# A minibinder against plant 4-hydroxy-4-methyl-2-oxoglutarate aldolase

An arginine on a β-strand, offering both its charge and its backbone to a partner, distinguishes this site on the land-plant enzyme 4-hydroxy-4-methyl-2-oxoglutarate aldolase.

Target sequence: MSLLTCDVCDAHEEQLTSGDLQVLTPGTLQAFGQKRIFSGRVVTVKVFEDNVLVRSTLEEPGNGRILVVEGGGSLRTALVGGNVAKLAETNGWAGLVIFGCVRDVDEINECAVGVRALAPCPVKSKKNGVGEKNVVVTFLGATIRPGDFCWVDNDGILVSTSVAPSNL

Starting binder, 67 residues: DEAELEALLNALIELEQALKEVVDEMAKKVGGNKEERKRLSKIASVAFDFLDEAIREVEERIEEEQQ

A model of the two together, with the target as the first chain:
């Protein structure tokens, strides 16, 4: 089994105290997709009820990274469906962490990626292309920056800011 | 030049993915031994911090070349 969020917390207690290791508010995001344990460097997208930037980002090579989507917490539309989850799988993304909704849950659950989202919602988002990529986002008690490292498993979601390279 | 910097950036990203895979393989071999898993997490964080710093430095130099 891969390194788990409990392992990371046990090894980095000082970083929990300082806030360099952050815990997303427990019990808020539901699990979808086949991978329940995943980790990787973070790419951020901030959107509202519009998934063009989400899709265009996932069209890039993932290289085992996690796309963090700050979707405003909207429960009115879904930002990710079956086709977008398949795109993430095909392009090598480790997974998605979405402050917003997903659709096509049965299709998402056929994909070898990890997905965390607030809830299912069957309504499609807009395609206007509005949003920001590679920006700092804040939700669920964490401030998440592009290039942070994220761990996801059954016990929770952690985000670590880069620490100083003191042993270089 | 910018082309050389982009190639270096891509190589660093690939190295980070490979490191993640090695760490995952080491964690599987350790199994449920909590002390060894904690040690692995500490060692891995040092290596990932190095890669993060290298990646950020190359990204900054690419931005400088684009000005």
């Amino acid at each position: 089994m891969s390194l788990l969020t409990c392992d990371v917390c046990d090894a980095h207690e000082e970083q929990l105290t300082s806030g360099d290791l952050q815990v997303l508010t427990p019990g808020t995001l539901q699990a979808f997709g086949q991978k329940r344990i995943f980790s990787g460097r973070v790419v951020t997208v901030k959107v509202f009820e519009d998934n063009v930037l989400v899709r265009s980002t996932l069209e890039e090579p993932g290289n085992g990274r996690i796309l963090v989507v700050e979707g405003g917490g909207s429960l009115r539309t879904a930002l990710v469906g079956g086709n977008v989850a398949k795109l993430a799988e095909t392009n090598g993304w480790a997974g998605l962490v979405i402050f917003g909704c997903v659709r096509d849950v049965d299709e998402i659950n056929e994909c070898a990626v990890g997905v965390r989202a607030l809830a299912p919602c069957p309504v499609k988002s807009k395609k206007n292309g509005v949003g920001e990529k590679n920006v700092v986002v804040t939700f669920l008690g964490a401030t998440i920056r592009p290039g942070d490292f994220c761990w996801v498993d059954n016990d929770g979601i952690l985000v670590s800011t880069s620490v100083a390279p003191s042993n270089l | 030049d910018e082309a050389e910097l982009e190639a270096l950036l891509n190589a660093l990203i690939e190295l980070e993915q490979a490191l993640k895979e090695v760490v995952d393989e080491m964690a599987k071999k350790v199994g449920g031994n909590k002390e060894e898993r904690k040690r692995l997490s500490k060692i891995a964080s040092v290596a990932f911090d190095f890669l993060d710093e290298a990646i950020r430095e190359v990204e900054e130099r690419i931005e400088e070349e684009q000005q």

All structures and binding outcomes here are computed, with no experiment behind them.

That arginine, target Arg41, initially forms salt bridges with Glu16 on the binder's first helix and Asp52 on its second. The first helix also meets the target loop around Asn63, while the second runs from the target's N-terminal segment to its C-terminal tail. Each candidate derives from the parent sequence, the best design at that point.

## The target's N-terminal segment

In the G31K candidate, predicted recognition of the target is about equal to that of the parent sequence. Gly31, in a binder loop, only grazes target Met1, and lysine finds no lasting partner. Gly31 stays.

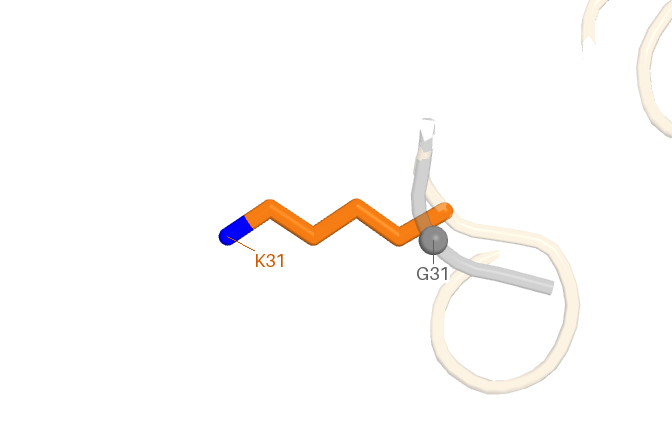
G31K, with the old side chain gray and the new one orange; target residues are blue in close-ups, but none is near enough to be drawn here. Throughout, dashed lines are the polar contacts of just the one model drawn; the text follows the consensus of the predictions, so the two can differ.

Taken alone, K42R may well bind as tightly as the parent sequence, by prediction. Arginine keeps lysine's contact with target Ala11 and adds a hydrogen bond to its backbone, while binder Asp52 loses its bond to target Ser162. The changes may offset each other, and Lys42 is retained.

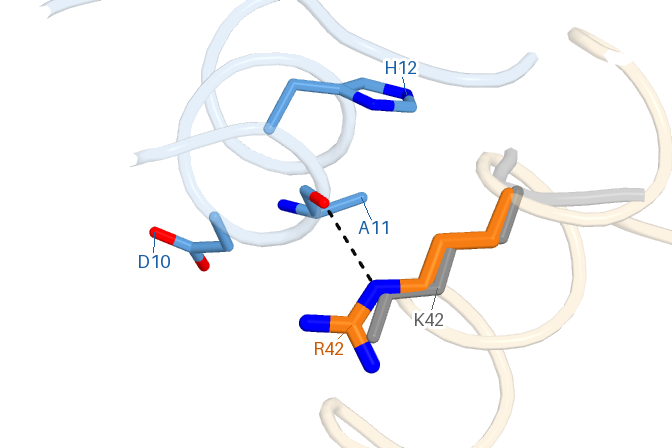
K42R beside target Asp10, Ala11 and His12.

Upon E14A/S41A, the modelled complex forms about as readily. Binder position 14 has no steady contact either way. Ala41 trades serine's hydrogen bond to target His12 for packing against target Leu3 and Asp7, and binder Ser45 takes up the bond, which may compensate. Neither substitution is kept.

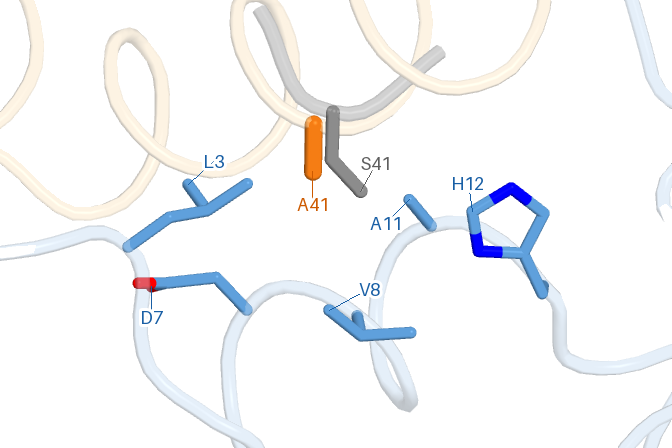
S41A with target Leu3, Asp7, Val8, Ala11 and His12.

## The two ends of the site

With D49A included, the binder is expected to track the parent sequence closely. On the second helix, Asp49 rests against target Val163, whereas alanine only brushes target Ser162. That packing seems to contribute little, and the parent sequence stands.

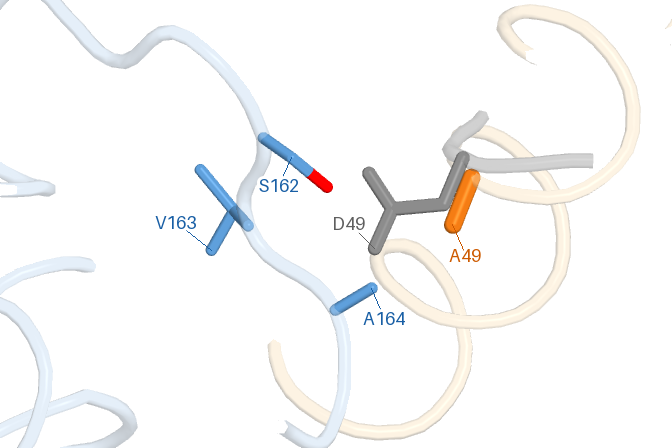
D49A near target Ser162, Val163 and Ala164.

For K38I/E53L, predicted binding improves. Ile38 lies against target Asp10 and Ala11 as lysine did, while binder Lys34 gains salt bridges to target Asp7 and Asp10. Farther along the second helix, Glu53 scarcely reaches target Pro165, but leucine settles against target Leu168. Either the new charge pairing or the nonpolar contact could account for the gain, and both substitutions carry forward.

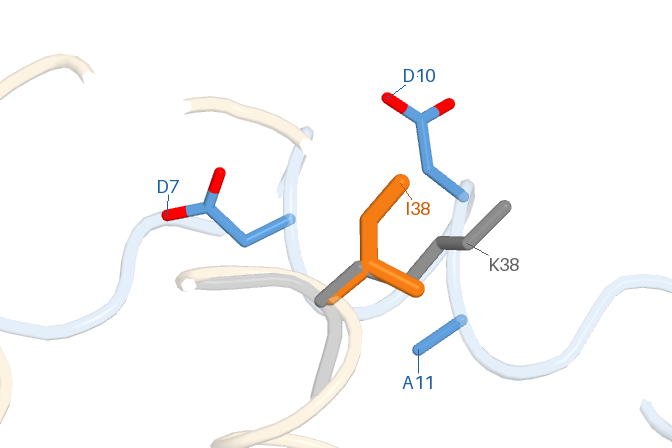
K38I alongside target Asp7, Asp10 and Ala11.

According to the prediction, A27T makes the binder far worse at holding the target. Ala27, on the first helix, fits against target Ser2 and Leu3, and threonine's branched side chain may be too large there. The candidate cannot be placed reliably, so crowding remains an inference. Ala27 stays.

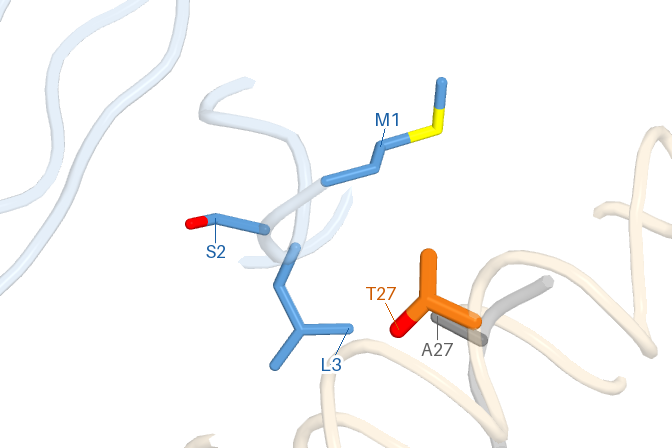
A27T with target Met1, Ser2 and Leu3.

In the K28E/D52G candidate, predicted recognition is greatly improved. Glu28, on the first helix, keeps little of lysine's contact with target Met1. Gly52 gives up aspartate's packing and salt bridge with target Arg41, along with its hydrogen bond to target Ser162. These losses do not explain the gain, and neither substitution can claim it alone. Both join the parent sequence.

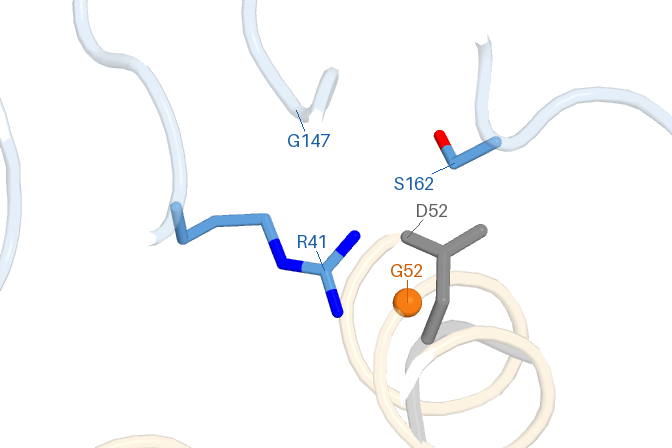
D52G near target Arg41, Gly147 and Ser162.

The L40Y/L53K candidate is predicted to bind far less tightly. On the second helix, tyrosine loses Leu40's hold on target Leu3, and Lys53 only skims target Ser162, without leucine's light contacts with target Pro165 and Leu168. Binder Arg37 also loses its bond to the target Ser2 backbone. Poorer nonpolar packing is a plausible cause, and the pair is dropped.

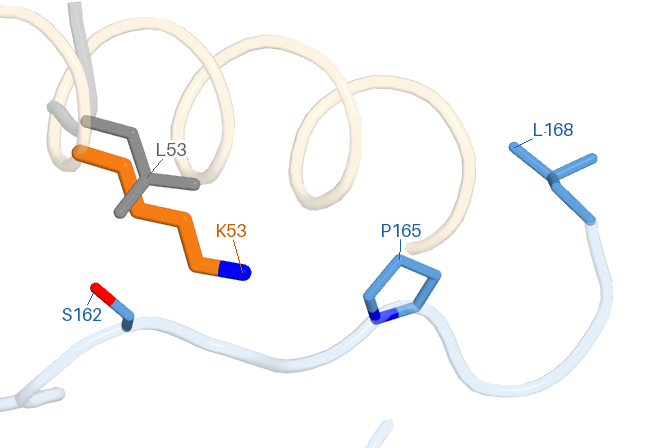
L53K beside target Ser162, Pro165 and Leu168.

## The target's strands and first helix

Upon F48Y, the complex is computed to form about as readily. Either ring on the binder's second helix lies against target Phe149, and the binder's backbone hydrogen bond to target Arg41 persists. The hydroxyl appears to add little, so Phe48 remains.

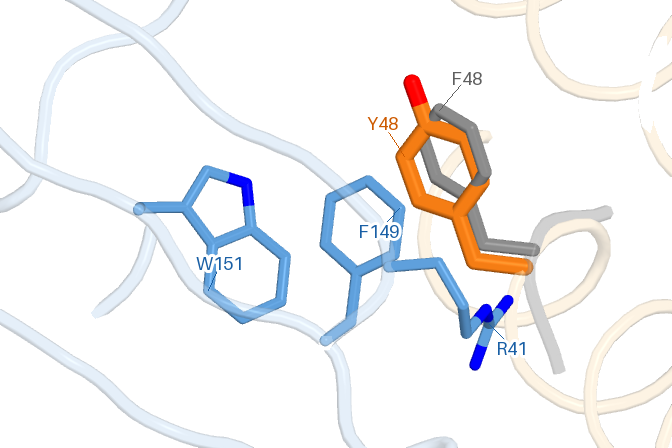
F48Y with target Arg41, Phe149 and Trp151.

With K20F/I38V included, the binder is expected to fall far short of the parent sequence. Lys20, on the binder's first helix, donates hydrogen bonds to the backbone of target Ser39 and Gly64; phenylalanine cannot, and merely leans on Ser39. Val38 preserves isoleucine's contacts, so suspicion falls on position 20, although it is not isolated. Both substitutions are discarded.

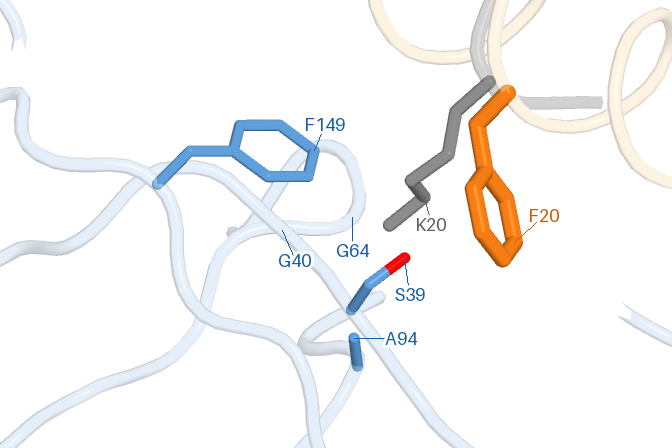
K20F among target Ser39, Gly40, Gly64, Ala94 and Phe149.

For E14Q/S41D, predicted binding worsens sharply. Binder position 14 remains at the fringe of target Asn63. Asp41 keeps the bond to target His12 and presses on target Val8 and Ala11, but binder Arg37 loses its bond to target Ser2 and binder Leu40 leaves target Leu3. Since alanine is tolerated at position 41, the trouble may be an added charge near target Asp7. The pair is set aside.

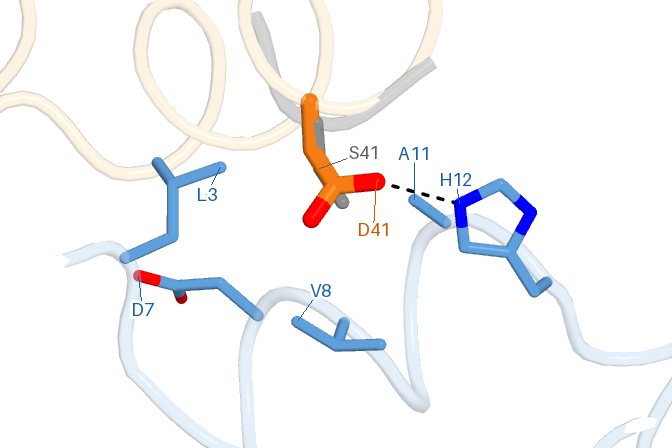
S41D near target Leu3, Asp7, Val8, Ala11 and His12.

## The target's two termini

According to the prediction, D49F makes the binder much worse at holding the target. Asp49 has no stable contact in the current parent sequence, while phenylalanine reaches target Thr161, Ser162 and Pro165. However, binder Glu16 loses its packing against target Arg41, and binder Arg37 its bond to target Ser2. The ring may shift the binder in a way that alanine does not. Asp49 stays.

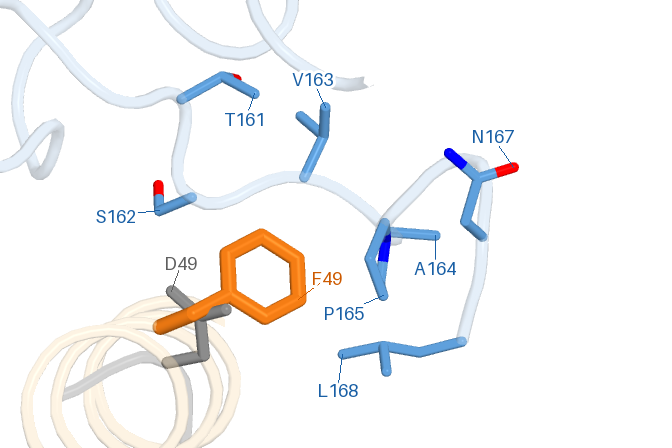
D49F with target residues including Thr161, Ser162, Val163 and Pro165.

In the R37N candidate, predicted recognition is far poorer, and no dependable binding position emerges. Arg37, on the second helix, pairs with target Asp7 and hydrogen bonds to the target Ser2 backbone. Asparagine, shorter and neutral, probably cannot do both jobs, and is rejected.

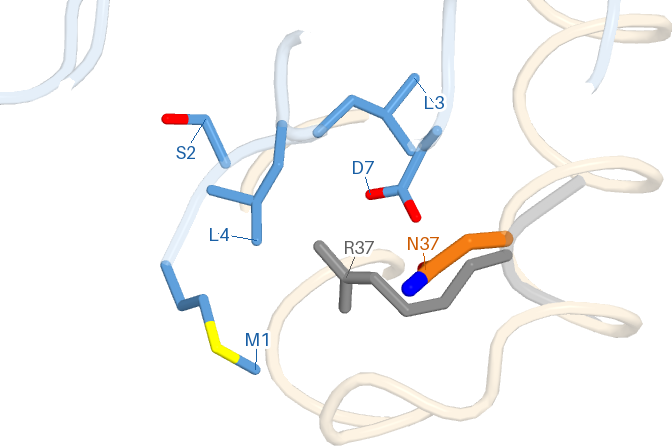
R37N laid onto the pose of the parent sequence, with target Met1, Ser2, Leu3, Leu4 and Asp7.

The R37H/D49L candidate is predicted to bind far less tightly, and its placement is also uncertain. Histidine lacks arginine's reach and reliable charge, while leucine adds nonpolar bulk near the target's tail. The R37N result suggests that losing Arg37 could suffice, though Leu49 may contribute. Neither is kept.

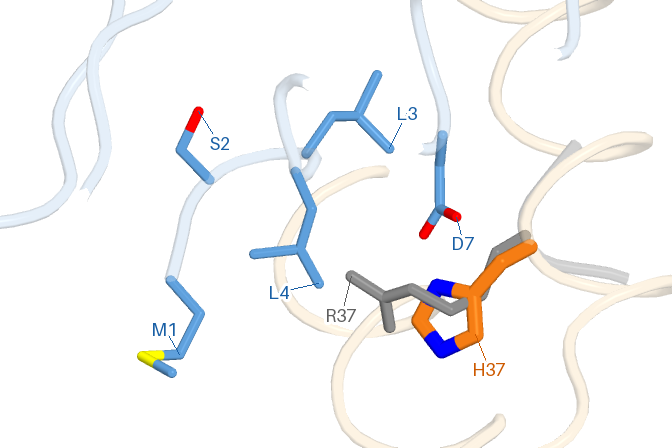
R37H beside target Met1, Ser2, Leu3, Leu4 and Asp7.

## The target's Asn63 loop and neighbouring strands

Upon I13F, the modelled complex forms more readily. Ile13, on the first helix, contacts target Asn63, and phenylalanine extends that contact to target Arg65. A broad ring plausibly suits these flat polar groups and arginine's aliphatic stem. Binder Ser41 loses its bond to target His12, yet Phe13 enters the parent sequence.

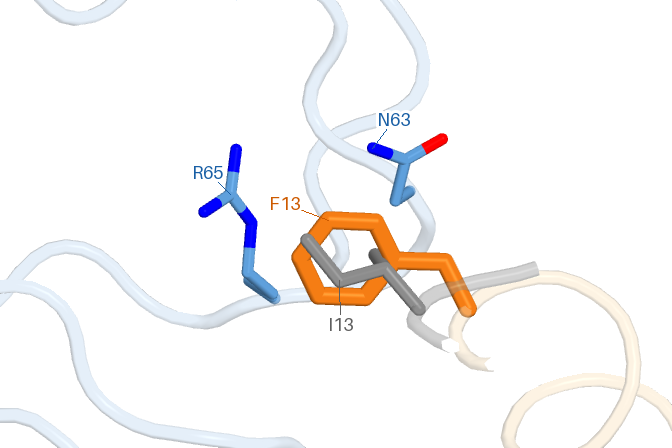
I13F next to target Asn63 and Arg65.

With K20R/K42L included, the binder is expected to underperform the parent sequence by a wide margin. Arg20 still bonds to the target Gly64 backbone and touches target Phe149, but loses the bond to target Ser39. Leu42 keeps the contact with target Ala11. Lysine's compact tip may fit better at position 20, though removing the charge at 42 could also matter. The pair is dropped.

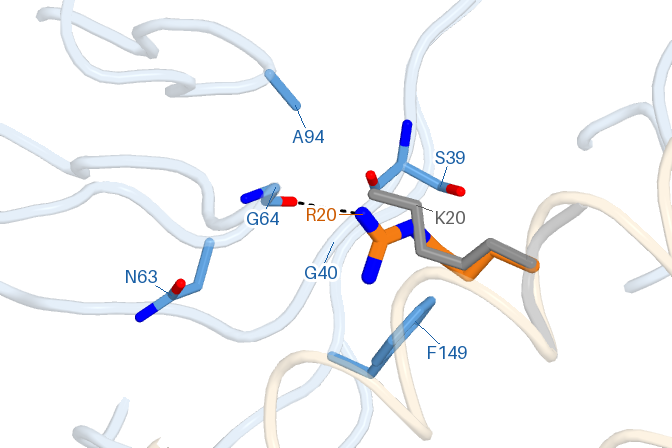
K20R with target residues including Ser39, Gly64 and Phe149.

For F48W, predicted binding worsens. In the parent sequence, binder Phe48 now lies against both target Phe149 and Trp151. Tryptophan keeps the former contact and the backbone bond to target Arg41, but loses Trp151. As tyrosine is tolerated, the larger fused ring seems the likely misfit, and Phe48 stays.

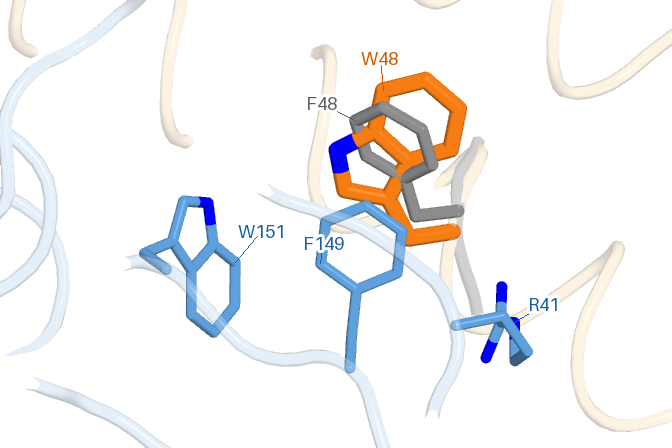
F48W alongside target Arg41, Phe149 and Trp151.

## The whole interface

The best design carries I13F/K28E/K38I/D52G/E53L. It is predicted to bind far better than the start, with a confidently modelled interface.

Final sequence: DEAELEALLNALFELEQALKEVVDEMAEKVGGNKEERIRLSKIASVAFDFLGLAIREVEERIEEEQQ

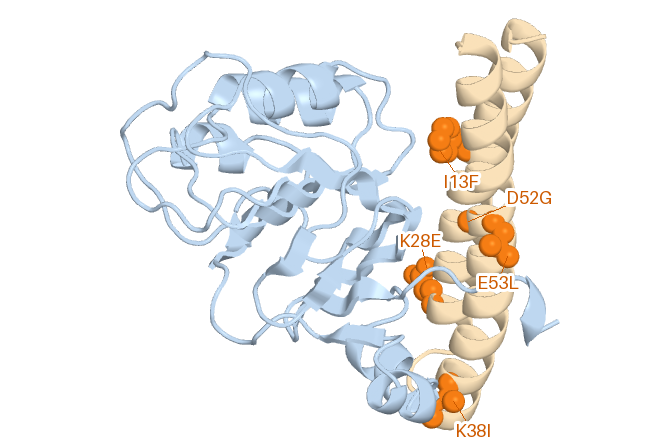
The whole final complex, with the target pale blue, the binder pale orange and the side chains that differ from the start as orange spheres.

The predictions favor a binder with arginine at 37 to reach target Asp7 and Ser2, and lysine at 20 for the backbone of target Ser39 and Gly64. They favor phenylalanine at 13 against target Asn63 and Arg65, a single aromatic ring at 48 against target Phe149, and a small Ala27, probably with Leu40, against target Leu3. Binder Glu16 keeps its salt bridge to target Arg41, while an acid at 52 appears unnecessary. Ile38 with Leu53, and Glu28 with Gly52, are supported only as pairs.

In the binder, the predictions argue against threonine at 27, shorter residues at 37, tryptophan at 48 and phenylalanine at 49. Less directly, they argue against replacing Lys20 or Leu40, or putting an acid at 41. They also disfavor new contacts that come at the cost of Arg37's bond to the target backbone.